A nanobody against a helix-turn-helix regulator

A protein surface that mixes small nonpolar side chains with charges of both signs poses a double problem: a binder must cover the hydrocarbon without leaving a buried charge unpaired. The site considered here, on a helix-turn-helix transcriptional regulator from Eubacteriales, is such a surface, formed by helices and an acidic loop.

The target sequence is: MNVTYKKLWKLLIDKQITAADIRRATELSSCTMSKLRHDEPVSITVLLKVAAVLDCDISDMCEFEKSSVDR

The starting nanobody is: QVQLVESGGGLVQAGGSLRLSCAASGRGFSIKLIGWFRQAPGKERDIVAAILIRGGRTYYADSVKGRFTISRDNAKNTVYLQMNSLKPEDTAVYYCNANAYDPYTGVGFESWGQGTQVTVSS

This is the structural model for those sequences.
Amino acid sequence: MNVTYKKLWKLLIDKQITAADIRRATELSSCTMSKLRHDEPVSITVLLKVAAVLDCDISDMCEFEKSSVDR
Amino acid sequence: QVQLVESGGGLVQAGGSLRLSCAASGRGFSIKLIGWFRQAPGKERDIVAAILIRGGRTYYADSVKGRFTISRDNAKNTVYLQMNSLKPEDTAVYYCNANAYDPYTGVGFESWGQGTQVTVSS
Repeated sequence: MNVTYKKLWKLLIDKQITAADIRRATELSSCTMSKLRHDEPVSITVLLKVAAVLDCDISDMCEFEKSSVDR
Repeated sequence: QVQLVESGGGLVQAGGSLRLSCAASGRGFSIKLIGWFRQAPGKERDIVAAILIRGGRTYYADSVKGRFTISRDNAKNTVYLQMNSLKPEDTAVYYCNANAYDPYTGVGFESWGQGTQVTVSS
């Protein structure tokens, strides 16, 4: 099962918030931001921090994409 | 700057209950996330539960789901962790954590409490 953060990046565009704004408000490392950009897993703590800054739920920022047929 | 004061830790027999409190104070900052973490001797500090202040949504680690409840007092800036059906494996120092930011600059701050010991005897 894979994760995508496409919803996060669309939400940032809609709110006119930059990646630099997120880093400043969350103090996330550039390594963590790179993982978000490349749809790599991050900790639940990272997701909670970003959701808190954006005033949204984790489900508003990510989706799990299945690599096989859902059973 | 956000100050966090924990209380409510102690010694309890297995199967018992405790309620931890985290009182948060500070002006000029917006607190957006409050959580509880724990650290047992020789282990890393792990998230236990968290509450997103706006909207009131909660998160629980799998190991505590159904036993622990995080809640917020609307009249006070205080977050609680009700811990029921305690097990010896829950023995740890419990830390309150808050994530806040300055709404004028957008600069974020993370604050930790000093920790409160919870010991569950068999």

Every structure and binding outcome here is computed, and none is measured. Numbering runs sequentially along each chain and follows no antibody scheme.

At the start, the binder's Leu33, Leu52 and Tyr59 cover the target helix that bears Ile44, Leu48 and Ala52. Binder Lys32 and Arg54 form salt bridges with target Asp55, and binder Arg57 with target Asp57. In CDR3, Asn99 and Glu110 meet target Lys49, while the binder's Val107 and Gly108 meet target Arg24. Each candidate carries swaps in the binder and is compared with the baseline, the best design so far.

The first candidate swaps Lys32 to Ile and Tyr59 to Trp, and the computed outcome is strongly negative for binding. Isoleucine cannot keep the salt bridge to target Asp55, and tryptophan may crowd target Ile44 and Leu48. No reliable pose emerges to separate these effects.

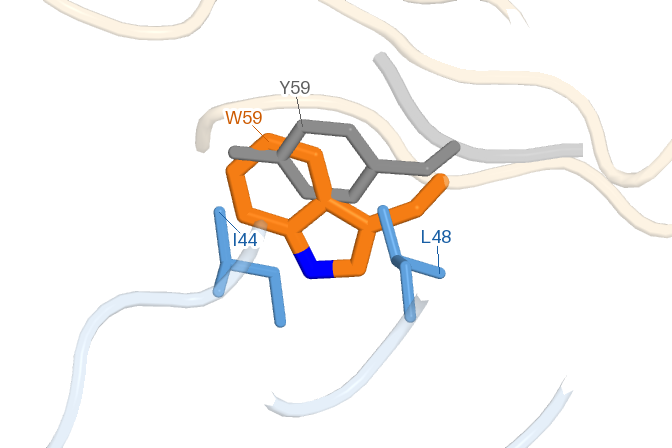
Tyr59 to Trp near target Ile44 and Leu48, with the old side chain gray, the new one orange and target residues blue. Dashes in these pictures mark polar contacts in a single prediction; the description keeps to bonds found in a majority of the models.

Swapping Lys32 to Arg and Gly55 to Arg seems to help predicted binding. Arg32 gives up the salt bridge but hydrogen-bonds to the backbone of target Ala25 and rests against target Ala52 and Val53. Arg55, where glycine made no lasting contact, lies along target Asp55 and Cys56, engaging both the charge and the backbone of the aspartate. CDR2 thus appears to take over a pairing from CDR1. Both swaps enter the baseline.

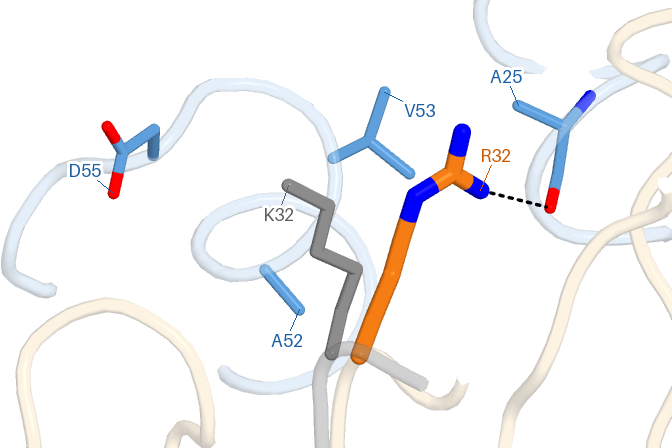
Lys32 to Arg, with target Ala25, Ala52, Val53 and Asp55.

For Leu52 to Phe with Gly108 to Ser, predicted binding is sharply down. Leu52 fits against target Ala51 and Ala52, and Gly108 shares a backbone hydrogen bond with target Arg24. Either spot may lack room, though the candidate cannot be placed with confidence.

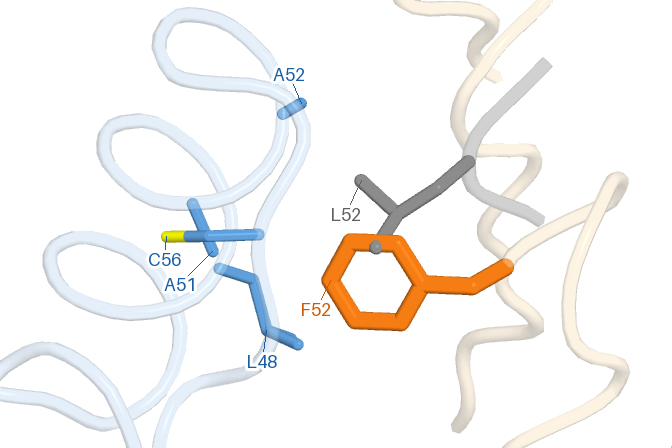
Leu52 to Phe, with target Leu48, Ala51, Ala52 and Cys56.

Against the baseline, the Tyr104 to Arg candidate ties on predicted affinity. Neither side chain holds a steady contact with the target. A salt bridge appears between binder Arg55 and target Asp57 without evident benefit, and the swap is dropped.

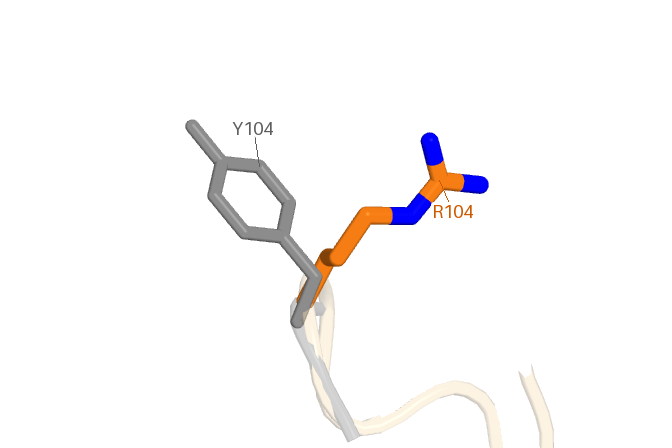
Tyr104 to Arg, with no target residue near enough to draw.

After Ala50 to Gln and Arg57 to Ile, modelled affinity decreases greatly. Ala50 only grazes target Leu48, and glutamine may be too large or polar there, while isoleucine cannot pair with target Asp57. No dependable pose confirms either explanation.

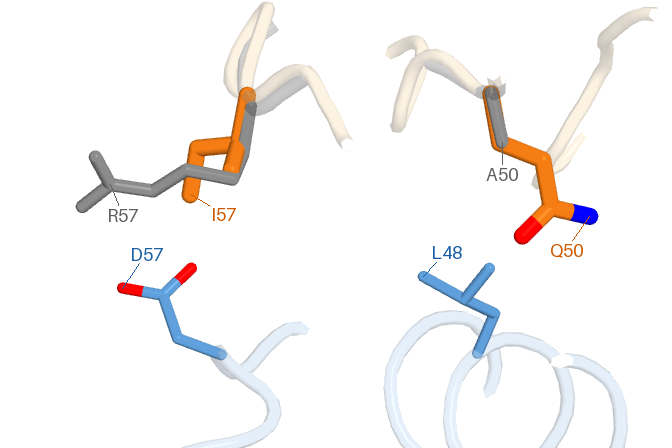
Arg57 to Ile and Ala50 to Gln, laid onto the earlier pose, with target Leu48 and Asp57.

Leu33 to Phe with Arg55 to Lys is computed to be negative for binding. Phenylalanine touches target Leu48 and Lys49, as leucine does. Lysine keeps the salt bridge to target Asp55 but loses the backbone hydrogen bond and the contact with target Cys56, so arginine may offer more than charge.

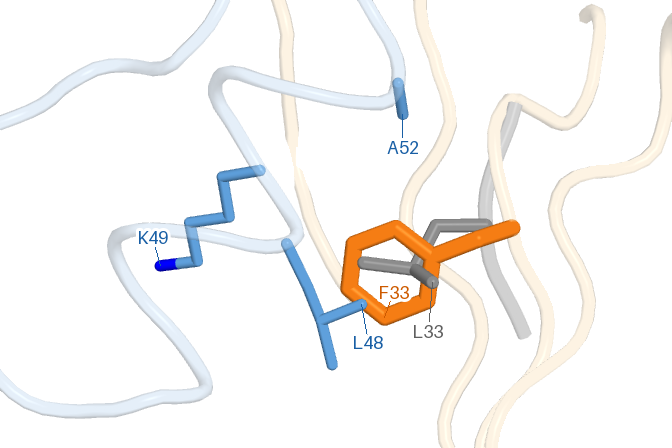
Leu33 to Phe, with target Leu48, Lys49 and Ala52.

Swapping Arg32 to Lys and Val107 to Leu seems not to matter for predicted binding. Lysine stays on target Ala52 but releases target Ala25 and Val53, and leucine, like valine, leans on target Arg24. The effects may be small or may cancel. The baseline stands.

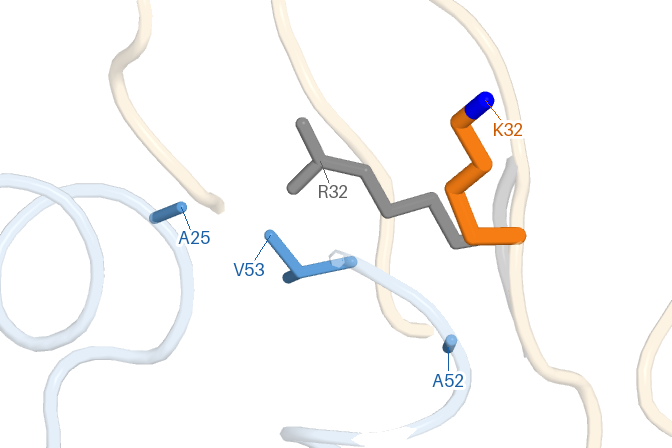
Arg32 to Lys, with target Ala25, Ala52 and Val53.

With Arg57 to Lys and Gly108 to Asp, expected binding is far down. The shorter lysine only brushes target Asp57, losing the salt bridge. Aspartate trades the backbone bond with target Arg24 for contact with target Val53, probably a poor neighbour for a charge. Binder Val107 also leaves target Arg24, and binder Tyr59 shifts from target Ile44 to Ile58.

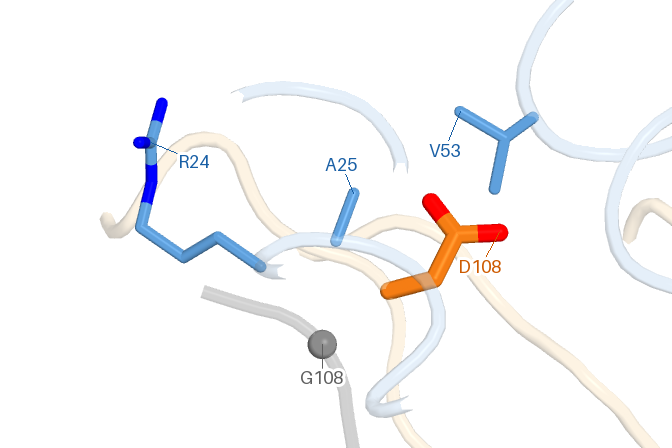
Gly108 to Asp, with target Arg24, Ala25 and Val53.

The candidate carrying Leu33 to Ile and Tyr59 to Met loses heavily on predicted affinity. The original residues together cover target Ile44, Leu48 and Lys49. Both replacements are hydrophobic, which suggests that shape matters too, although there is no trustworthy pose to inspect.

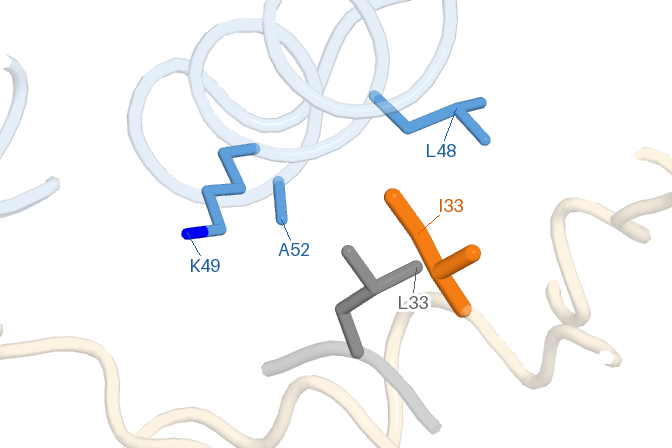
Leu33 to Ile, with target Leu48, Lys49 and Ala52.

Following Arg32 to Tyr and Tyr59 to Leu, computed affinity falls steeply. The swaps remove the guanidinium group, a likely donor to the backbone of target Ala25, and the ring lying on target Ile44 and Leu48. The new arrangement is uncertain, and either loss could be responsible.

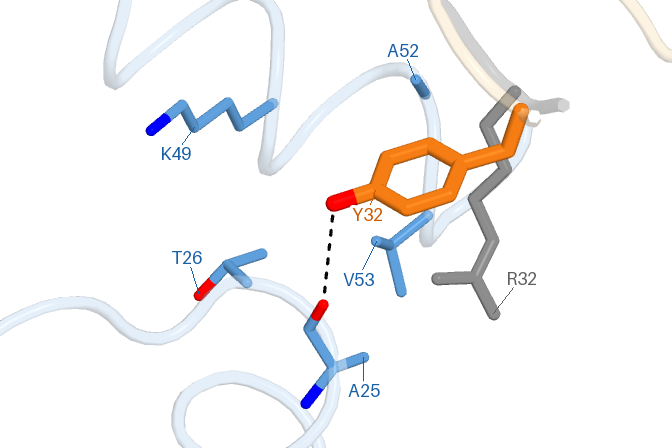
Arg32 to Tyr, with target Ala25, Thr26, Lys49, Ala52 and Val53.

For Leu52 to Val and Asn99 to Ile, the computed outcome is strongly negative for binding. Valine may fall short of target Ala51 and Ala52, and branched isoleucine may sit awkwardly beside target Lys49. Without a settled pose, both ideas remain conjecture.

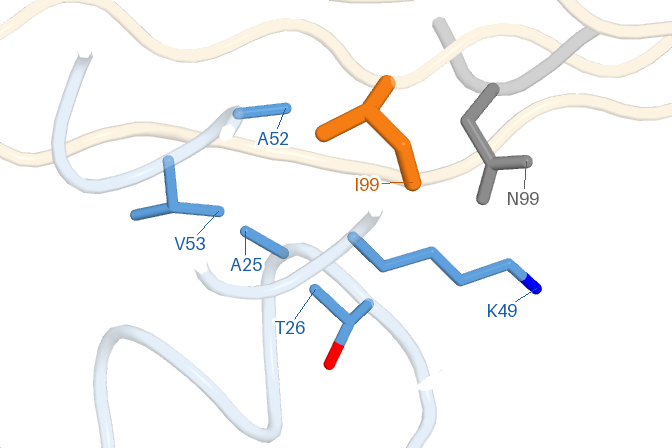
Asn99 to Ile, with target Ala25, Thr26, Lys49, Ala52 and Val53.

Glu110 to Trp, made alone, seems to hurt predicted binding. Tryptophan lies against target Lys49 and adds hydrogen bonds with target Thr26 and Glu27, but that lysine loses its salt bridge and its contact with binder Asn99. The charge pair appears to be worth more than the new contacts.

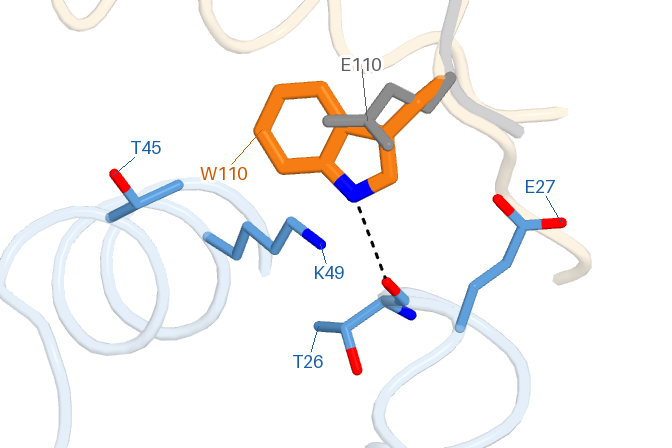
Glu110 to Trp, with target Thr26, Glu27, Thr45 and Lys49.

For Leu33 to Phe with Gly108 to Asn, modelled binding is down. Phenylalanine again keeps leucine's partners, while asparagine bonds to the backbone of target Ala25 in place of Arg24. Binder Ala50 settles onto target Leu48, but the binder's Tyr59, Asn99 and Val107 all lose contacts, suggesting a wider disturbance.

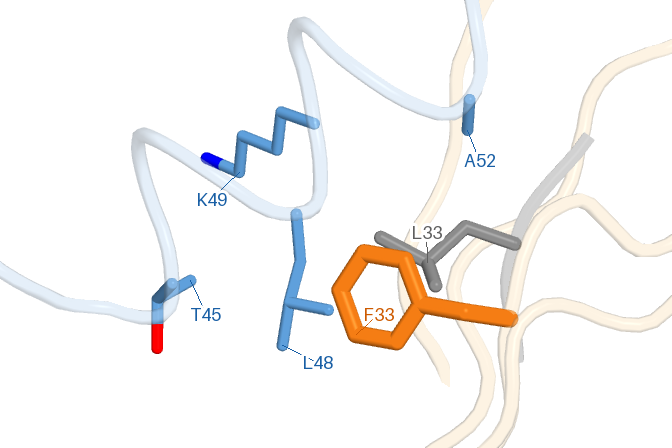
Leu33 to Phe, with target Thr45, Leu48, Lys49 and Ala52.

Against the baseline, Arg55 to Tyr with Glu110 to Gln loses badly on expected affinity. Neutral side chains cannot form the salt bridges to target Asp55 and Lys49. That is a plausible cause, though no convincing complex is predicted.

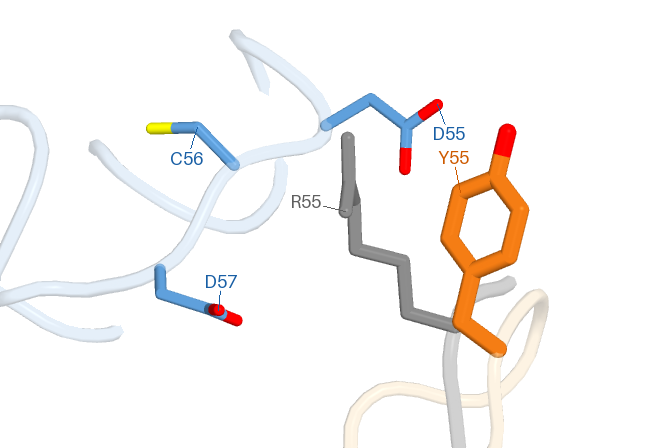
Arg55 to Tyr, laid onto the earlier pose, with target Asp55, Cys56 and Asp57.

After Gly108 to Glu and Phe109 to Trp, predicted affinity decreases greatly. Glycine bonds to the backbone of target Arg24, and phenylalanine just skims target Glu27. Added bulk and charge may distort this stretch of CDR3, but the pose is unresolved.

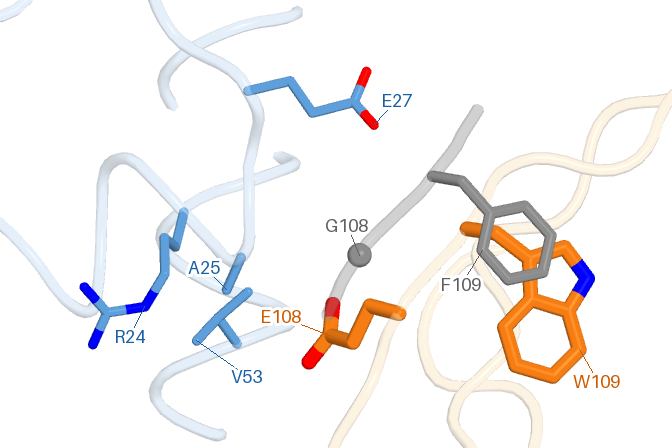
Gly108 to Glu and Phe109 to Trp, with target Arg24, Ala25, Glu27 and Val53.

Gly28 to Thr with Val107 to Leu is computed to be positive for binding. Local contacts do not explain it, since position 28 still has no steady partner and position 107 still rests on target Arg24. Elsewhere, binder Arg32 gains hydrogen bonds to the backbone of target Ala52 and Val53, and binder Leu52 reaches target Leu48, although binder Gly108 loses its backbone bond. Both swaps are carried forward.

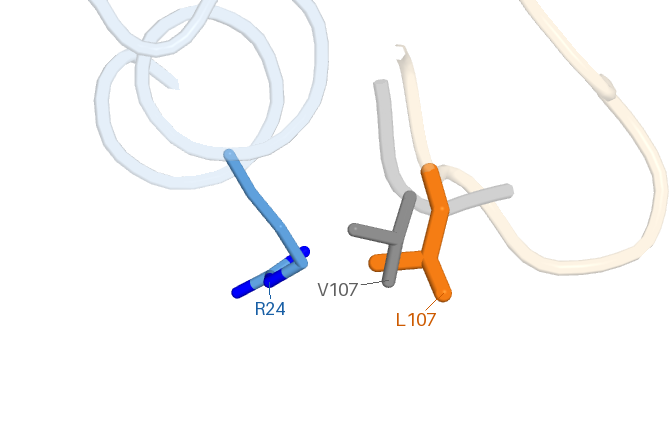
Val107 to Leu, with target Arg24.

With Arg55 to Lys and Tyr59 to Lys, predicted binding is sharply down. In this baseline, Arg55 pairs with target Asp55 and Asp57, and Tyr59 covers target Leu48 and Ile58, bonding to the latter's backbone. A charge on that nonpolar patch is probably costly, and the grip on the loop may weaken too, but no firm pose shows this.

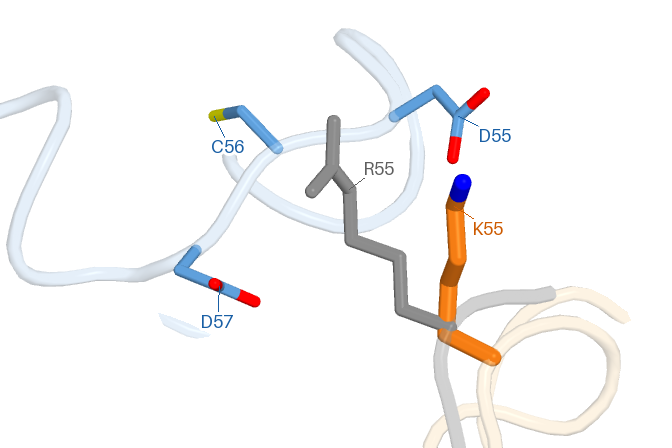
Arg55 to Lys, laid onto the earlier pose, with target Asp55, Cys56 and Asp57.

Against the baseline, the Asn99 to Phe candidate wins on predicted affinity. Where asparagine touches only target Lys49, the ring also reaches target Thr26, Ala52 and Val53, and binder Gly108 gains a backbone bond with target Ala25. The swap is made alone and earns the credit, probably by filling an underused, largely nonpolar space. It is kept.

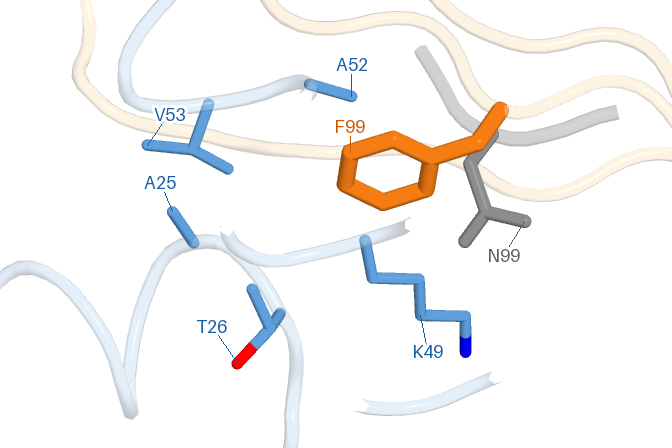
Asn99 to Phe, with target Ala25, Thr26, Lys49, Ala52 and Val53.

The best design overall combines Gly28 to Thr, Lys32 to Arg, Gly55 to Arg, Asn99 to Phe and Val107 to Leu, and is predicted to bind far better than the start.

Its sequence is: QVQLVESGGGLVQAGGSLRLSCAASGRTFSIRLIGWFRQAPGKERDIVAAILIRRGRTYYADSVKGRFTISRDNAKNTVYLQMNSLKPEDTAVYYCNAFAYDPYTGLGFESWGQGTQVTVSS

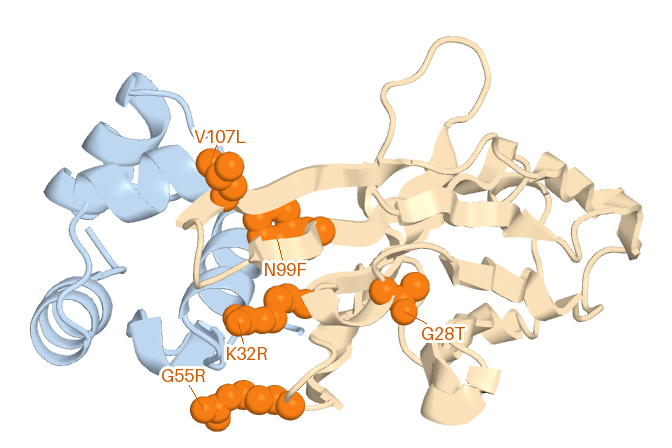
The whole final complex, with the target pale blue, the binder pale orange and side chains that differ from the start as orange spheres.

The predictions favor a fitted hydrophobic centre bordered by matched charges. The binder's Leu33, Leu52, Tyr59 and aromatic Phe99 cover the target's helical face. Arginines at binder positions 54, 55 and 57 meet the acidic loop, and binder Glu110 pairs with target Lys49. Binder Arg32 and Gly108 hydrogen-bond to the target backbone, while binder Leu107 rests on target Arg24.

They disfavor trading the Glu110 salt bridge for bulk. On the less certain evidence of paired swaps, they also argue against replacing the binder's Arg55 or Arg57, reshaping its Leu33, Leu52 or Tyr59, or adding a side chain at its Gly108.